# A nanobody against an Achromobacter immunity protein

The starting design is a nanobody (VHH) modelled against a largely helical surface of its target, a contact-dependent growth inhibition system immunity protein from Achromobacter. All structures and binding changes here are computational predictions, not experimental observations.

Target sequence: MKDKKFDALGQLLGCYFHQDWPEEFATEELALSAILKAEPKDYLLRAAMEIDAILAAEMNDDELKVFMVEVLGCYFDPTYSGERPAHWLTRVQVLLMSNSAQI

Starting nanobody: QVQLQESGGGLVEAGGSLRLSCLGSGLDFSSTAVGWFRQAPGKEREFVASISSIGRITNYADSVKGRFTISRDNAKNTVYLQMSSLKPEDTAVYYCAGLDDDSDLVWGQGTQVTVSS

Backbone model:
């Protein structure tokens, strides 16, 4: 049963960073760009605010990696490039917030 | 009934300061991030600043870094935007936003800030 608290973020990250996402997007930046171009602005803002609850829980890196896959359906792992999951989520939050301004 | 209400806008000379308030009713600000946004006439609304639900993480648009400070007072269920070194390009209607208990977006009605040269 899916946690409705993260429905917007899970939809965005789960649909674009699915298990086979590298077959669809050559880079994480291309996947993020596709989200920003295709998805409704209110959805981007909701997802950005959902990231706040994740970061406020203060999970360690291992817990966040599991959470990203199991709750969000996100198969991108930022630690492959040496980036901490919380740092990556913070960058995503800023990106979504900055691009959510159109109503 | 969930409501956000901005206040503190007005007319100010360039270089001046204002403090905006966002008061929550029926919404517990300790449970949501709060963001400030602004929209100038003929332009798209843009992000200004946000503060995490517990108040430890803040983010700012590049155009306001070093001049604006976001803060919260959870006892008053209020989020503030302290604006300093104001410029004419800061002229806009300022809105606050958060998520309610159903994870739906809630926007305030906006407060006008006008910066004269």
């Amino acid at each position: 049963m899916k946690d409705k608290k993260f429905d917007a973020l899970g939809q965005l990250l789960g649909c674009y960073f699915h298990q086979d996402w590298p077959e669809e997007f050559a880079t994480e930046e291309l996947a993020l760009s596709a989200i920003l171009k295709a998805e409704p602005k209110d959805y981007l803002l909701r997802a950005a605010m959902e990231i706040d609850a994740i970061l406020a829980a203060e999970m360690n890196d291992d817990e966040l990696k599991v959470f990203m896959v199991e709750v969000l359906g996100c198969y991108f792992d930022p630690t492959y490039s040496g980036e901490r999951p919380a740092h990556w989520l913070t960058r995503v939050q800023v990106l979504l917030m900055s691009n959510s301004a159109q109503i | 009934q969930v409501q956000l209400q901005e206040s503190g806008g007005g007319l100010v000379e360039a270089g001046g300061s204002l403090r905006l308030s966002c008061l929550g009713s029926g919404l517990d600000f300790s449970s949501t991030a709060v963001g400030w946004f602004r929209q100038a006439p003929g332009k798209e609304r843009e992000f200004v600043a946000s503060i995490s639900s517990i108040g430890r993480i803040t983010n700012y648009a590049d155009s306001v870094k070093g001049r604006f400070t976001i803060s919260r007072d959870n006892a008053k269920n209020t989020v503030y935007l302290q604006m300093s070194s104001l410029k004419p390009e800061d002229t806009a209607v300022y809105y606050c936003a958060g998520l309610d208990d159903d994870s739906d977006l809630v926007w305030g009605q906006g407060t006008q800030v006008t910066v004269s040269s």

Numbering is sequential along each chain and follows no antibody scheme. In the binder's CDR3, L105 rests against target D42, L45, R46 and M49, and L99 also meets M49. A33 in CDR1 and S53 in CDR2 converge on target D52. The framework takes part too, with F37 and W107 against target L45, and F47 against target M97 and S98.

Each variant is made from, and compared with, the best design so far. Its edits carry forward only if it scores above that design.

## Around target M49 and D52

Q: Binder A33 lies against target D52, and G98 in CDR3 grazes target M49. What does A33→F/G98→W do?

A: Predicted affinity decreases sharply, and the variant cannot be placed reliably on the target. Aromatic rings in place of such small residues probably crowd the interface.

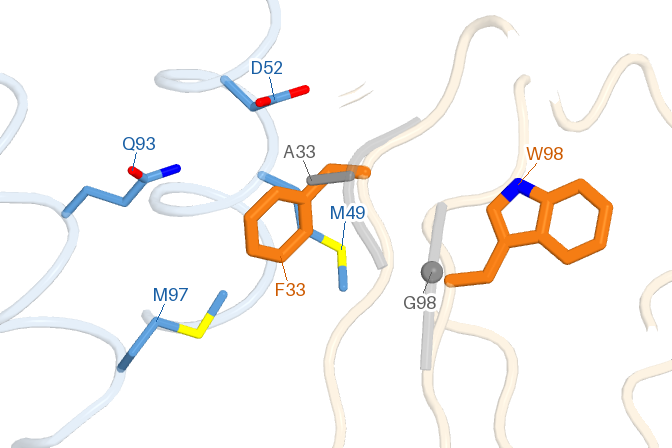
Edits A33→F/G98→W are shown with old side chains in gray, new ones in orange, and target M49, D52, Q93 and M97 in blue. These views use one predicted model apiece and draw its polar contacts as dashes; the text goes by what most predictions agree on, which may be fewer bonds.

Q: Binder R56 in CDR2 forms a salt bridge with target E58, while G98 sits at the edge of target M49. How does R56→L/G98→S fare?

A: It scores about level with the start. L56 finds no lasting partner, and S98 still only brushes M49. Binder S50 gains contact with target M97 as N59 loses target V94. The salt bridge appears dispensable, and serine seems small enough for position 98.

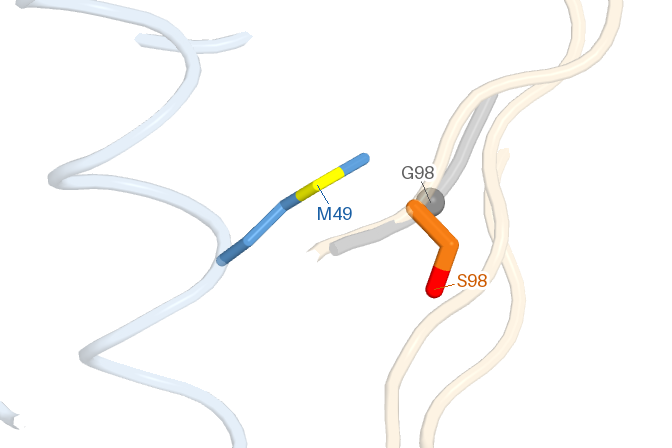
Edit G98→S is shown beside target M49.

Q: Binder S53 hydrogen-bonds to target D52 through both backbone and side chain, and G98 skims target M49. What follows from S53→D/G98→R?

A: The predicted effect is strongly negative, with no dependable binding arrangement. Aspartate may repel D52, and arginine may be too large for the glycine's place.

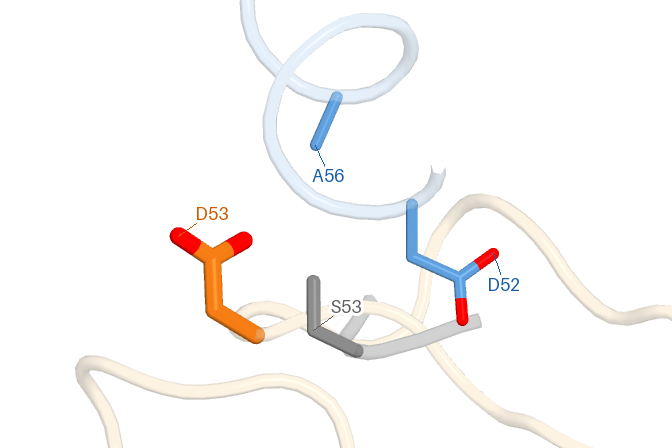
Edit S53→D appears with target D52 and A56.

Q: Binder N59 in CDR2 touches target V94, and L99 leans on target M49. What about N59→S/L99→N?

A: This variant scores below the start. S59 hardly reaches V94, while N99 stays against M49. A polar amide is probably a poorer partner than leucine for a hydrophobic methionine.

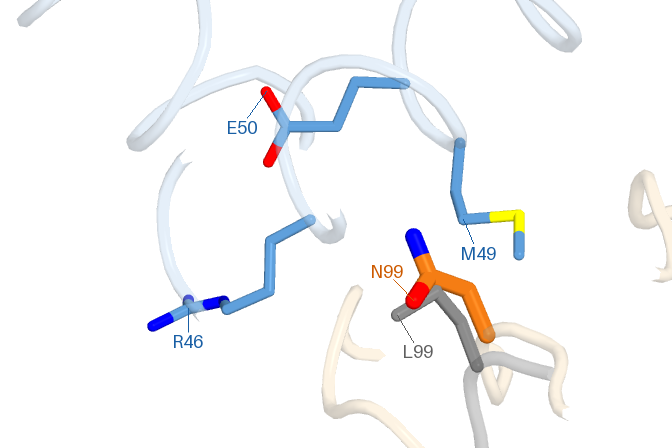
Edit L99→N is drawn with target R46, M49 and E50.

Q: Binder I54 in CDR2 lightly touches target E58, and S103 in CDR3 makes a backbone hydrogen bond to target R46. What does I54→E/S103→G change?

A: Predicted affinity stays about the same. G103 keeps the bond, which needs no side chain. E54 meets target A56 but lies near the like charge of target D52, effects that may cancel. Binder N59 loses target V94.

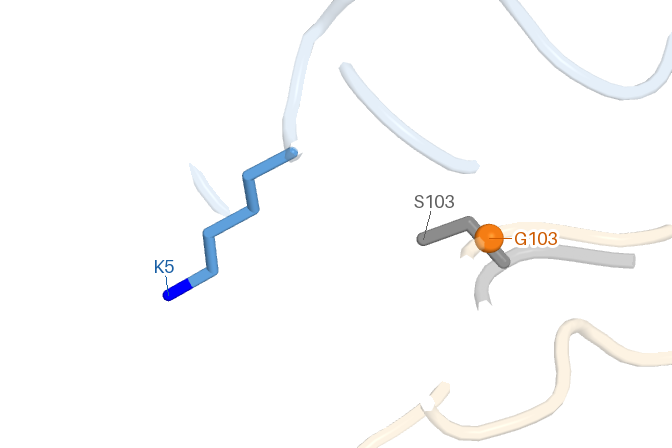
Edit S103→G is shown with target K5.

## The CDR3 leucines and CDR2 serines

Q: Binder A33 contacts target D52, and L105 nestles among target D42, L45, R46 and M49. How does A33→V/L105→R compare?

A: It scores far below the start, and its placement is uncertain. Arginine would put a long, charged side chain against hydrophobic L45 and M49 and near positive R46, a likely mismatch, though the valine may contribute.

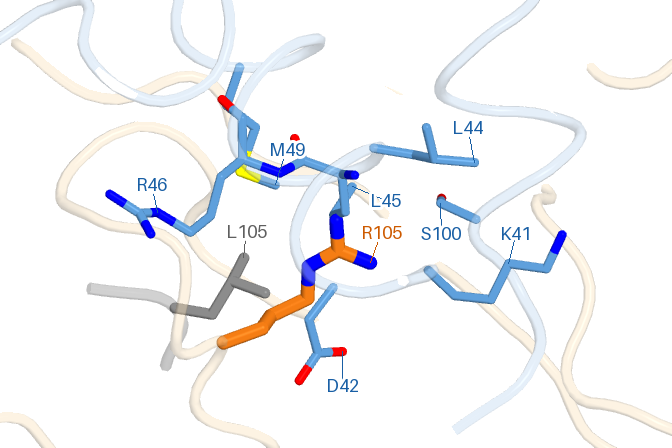
Edit L105→R is overlaid on the earlier design's pose, with target K41, D42, L44, L45, R46, M49 and S100.

Q: Binder L99 and L105 share target M49, and L105 also reaches target D42, L45 and R46. What happens with L99→A/L105→H?

A: The pair is expected to hurt greatly, and no trustworthy complex emerges. Shortening one leucine and making the other polar probably strips hydrophobic cover from this helix.

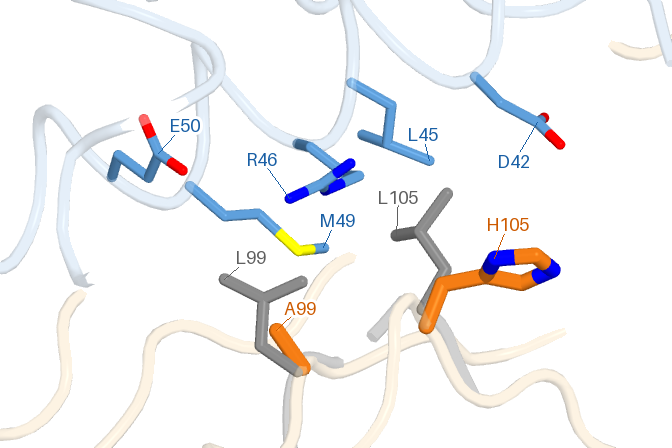
Edits L99→A/L105→H are overlaid on the earlier design's pose, with target D42, L45, R46, M49 and E50.

Q: In the binder's CDR2, S50 just reaches target M97 and N59 rests on target V94. What is the effect of S50→T/N59→Q?

A: The predicted effect is roughly neutral. T50 settles against M97, while Q59 only grazes V94. Binder L99 gains contact with target E50, and S103 touches target K5 and hydrogen-bonds to E50. These added contacts bring no evident benefit.

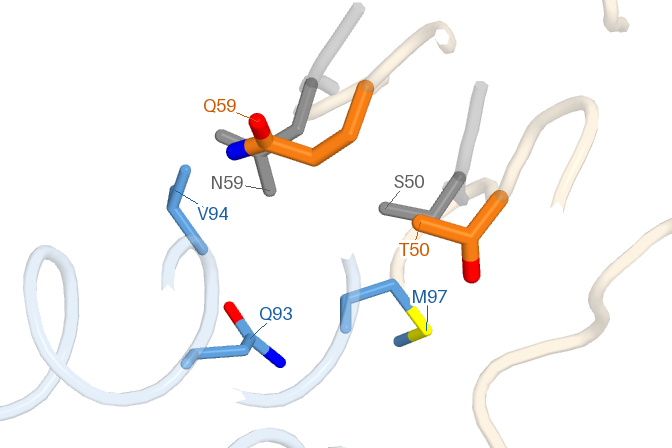
Edits S50→T/N59→Q appear with target Q93, V94 and M97.

Q: Binder S53 hydrogen-bonds to target D52, as the backbone of S103 does to target R46. Where does S53→L/S103→T lead?

A: Predicted affinity decreases steeply, leaving the binding geometry unresolved. Leucine has no hydroxyl to offer D52, a plausible cause that cannot be separated from the threonine's effect.

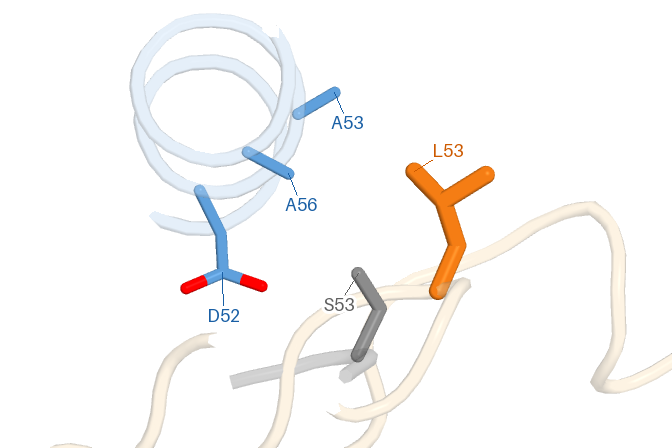
Edit S53→L is drawn with target D52, A53 and A56.

Q: Binder S52 in CDR2 has a glancing contact with target D52, and L99 lies on target M49. How does S52→R/L99→K score?

A: It scores below the start, without a reliable placement. Although the target has acidic residues nearby, any attraction may be outweighed by crowding at binder position 52 or by losing the leucine.

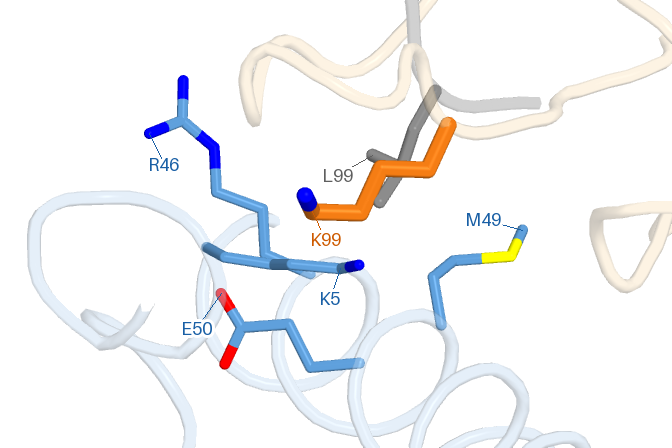
Edit L99→K is shown with target K5, R46, M49 and E50.

Q: Binder S53 bonds to target D52, and nearby I57 brushes target L55. What does S53→R/I57→F do?

A: These edits are expected to hurt, and the modelled complex is uncertain. Arginine could in principle pair with D52, but perhaps cannot reproduce serine's close fit. The phenylalanine's role is unclear.

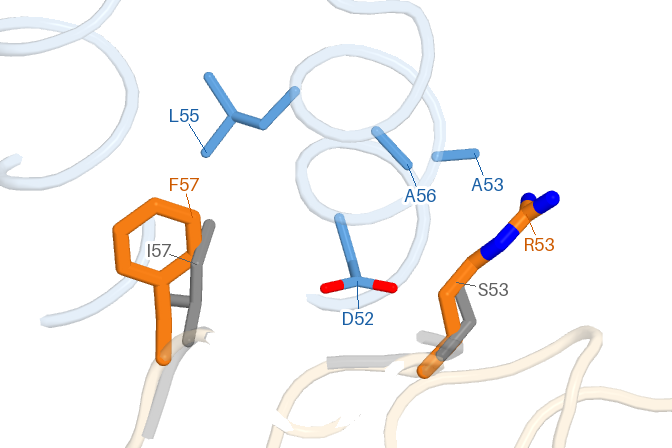
Edits S53→R/I57→F appear with target D52, A53, L55 and A56.

Q: Binder G98 and L99 both meet target M49, the glycine only faintly. What comes of G98→E/L99→A?

A: The variant scores far below the start and has no well-defined position on the target. It probably forces a charge into a tight space while removing hydrophobic contact next door.

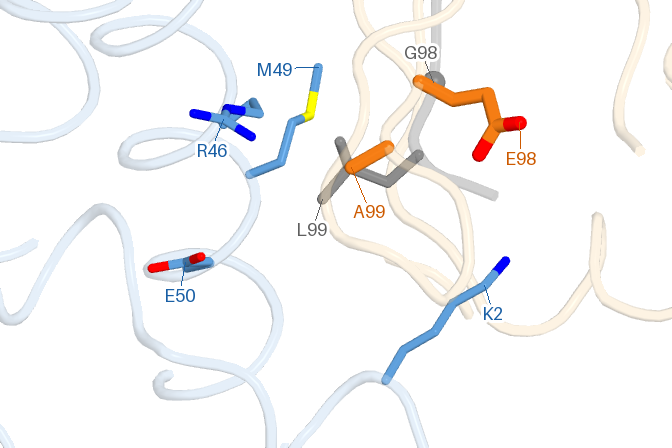
Edits G98→E/L99→A are drawn with target K2, R46, M49 and E50.

## CDR1 and the base of CDR3

Q: Binder A33 touches target D52, while G55 in CDR2 has no stable target contact. How does A33→M/G55→N fare?

A: Predicted affinity increases, making this the best design so far. M33 lies against target M49, D52, Q93 and M97, with a backbone hydrogen bond to D52, whereas N55 merely skims target E58. Binder E44 also gains target I103, and I54 gains target A56. Flexible methionine plausibly fills space between the target's helices, though the asparagine may share the credit.

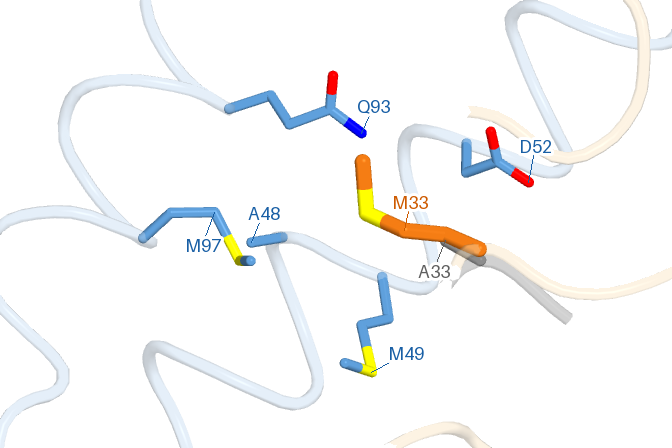
Edit A33→M is shown with target A48, M49, D52, Q93 and M97.

Q: Binder M33 now spans target M49, D52, Q93 and M97, and G98 still grazes M49. What about M33→E/G98→F?

A: The predicted effect is large and negative, and the variant cannot be docked with confidence. Glutamate may repel D52, and phenylalanine likely overfills position 98.

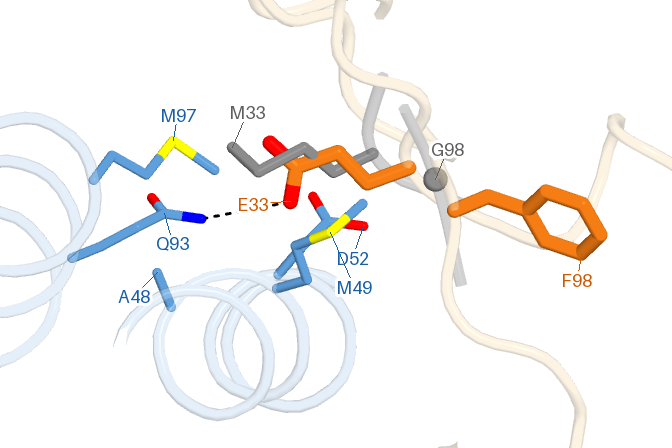
Edits M33→E/G98→F appear with target A48, M49, D52, Q93 and M97.

Q: At the base of the binder's CDR3, A97 and G98 each touch target M49 lightly. What follows from A97→D/G98→R?

A: This variant scores far below the best design so far, with no credible arrangement on the target. Larger, charged residues may clash near M49 or distort the loop's base.

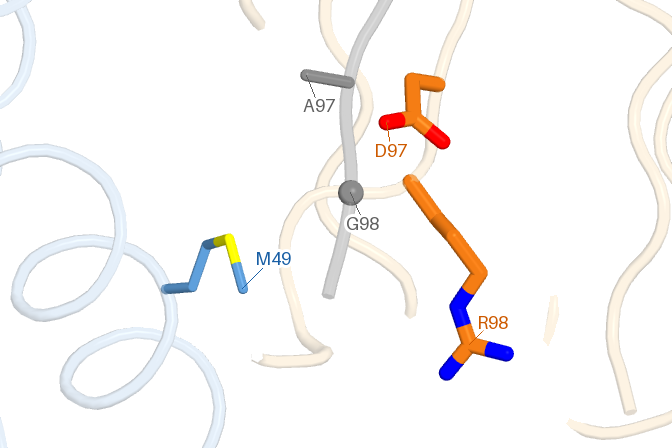
Edits A97→D/G98→R are drawn beside target M49.

## CDR2 and the other loops

Q: Binder S53 hydrogen-bonds to target D52, and L105 now rests on target D42, L45 and R46. What does S53→V/L105→P change?

A: Predicted affinity decreases greatly. V53 keeps only the backbone bond to D52, and P105 retains L45 and R46 but loses D42. Binder S52 gains a hydrogen bond to D52, while F37 loses target L45 and E44 loses target I103. The missing hydroxyl and proline's shorter reach probably both matter.

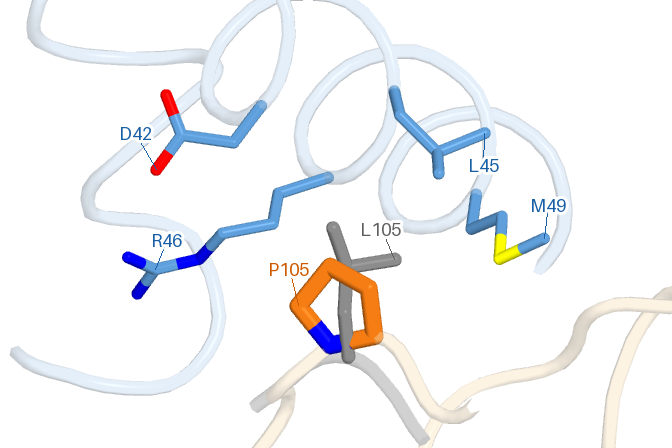
Edit L105→P is shown with target D42, L45, R46 and M49.

Q: Binder S52 and N55 make marginal contact with target D52 and E58, respectively. How does S52→V/N55→D compare?

A: It is expected to hurt. V52 only brushes target D52 and Q93, D55 has no persistent contact, and binder I54 loses target A56. The added negative charge may push CDR2 away from this acidic stretch.

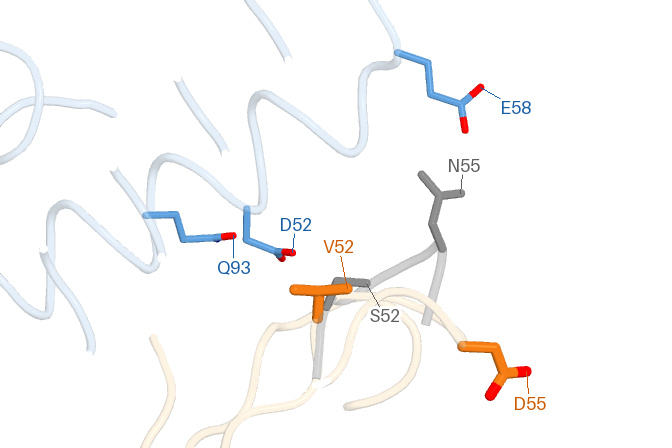
Edits S52→V/N55→D appear with target D52, E58 and Q93.

Q: Binder S50 skims target M97, and I54 lies against target A56. What happens with S50→D/I54→K?

A: The predicted effect is positive, so both edits join M33 and N55 in the best design so far. D50 sits more fully against M97, and K54 keeps the A56 contact. Lysine may suit nearby target D52 and E58, but glutamate was tolerated here earlier, so charge is at most a partial explanation.

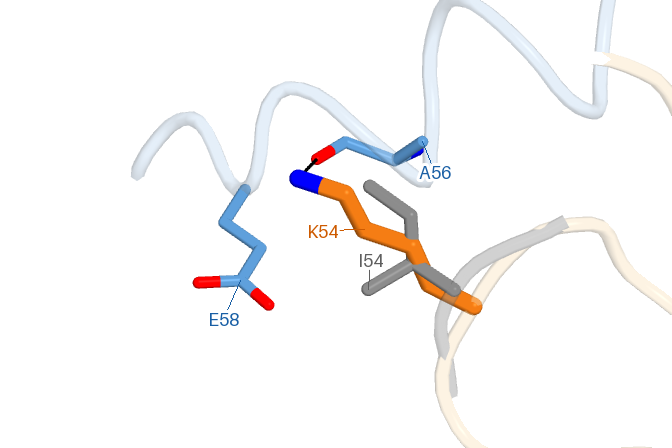
Edit I54→K is drawn with target A56 and E58.

Q: Binder M33 contacts target M49, D52, Q93 and M97, and D50 also meets M97. What does restoring the original residues, M33→A/D50→S, do?

A: Predicted affinity decreases, so M33 and D50 stay. A33 keeps only its contact and backbone bond with D52, while S50 still rests on M97. That points to the lost methionine contacts as the likelier cause, without isolating them.

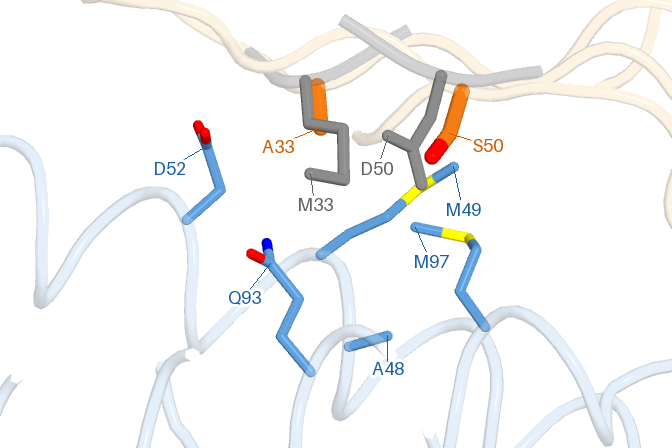
Edits M33→A/D50→S are shown with target A48, M49, D52, Q93 and M97.

## The whole interface

The best design overall carries A33→M/S50→D/I54→K/G55→N. It scores far above the start, and its interface is predicted with moderate confidence.

Final nanobody: QVQLQESGGGLVEAGGSLRLSCLGSGLDFSSTMVGWFRQAPGKEREFVADISSKNRITNYADSVKGRFTISRDNAKNTVYLQMSSLKPEDTAVYYCAGLDDDSDLVWGQGTQVTVSS

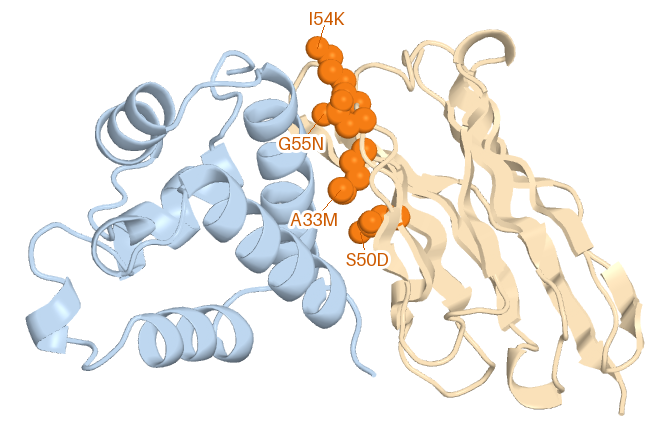
The final complex has the target in pale blue, the binder in pale orange, and side chains that differ from the start as orange spheres.

Because the edits come in pairs, preferences at single positions are inferences. The predictions favor hydrophobic cover for target L45, M49 and M97, supplied by binder leucines at 99 and 105, a flexible methionine at 33, and the unedited framework aromatics F37, F47 and W107. They also favor a small hydrogen-bond donor, serine, at binder position 53 facing target D52. Binder positions 50, 54, 56, 59 and 103 allow some variation, with D50 and K54 favored together.

The predictions argue against bulky or charged residues at binder position 98, shorter or polar replacements for the CDR3 leucines, larger residues at 52, and any edit that takes the S53 hydroxyl away from target D52.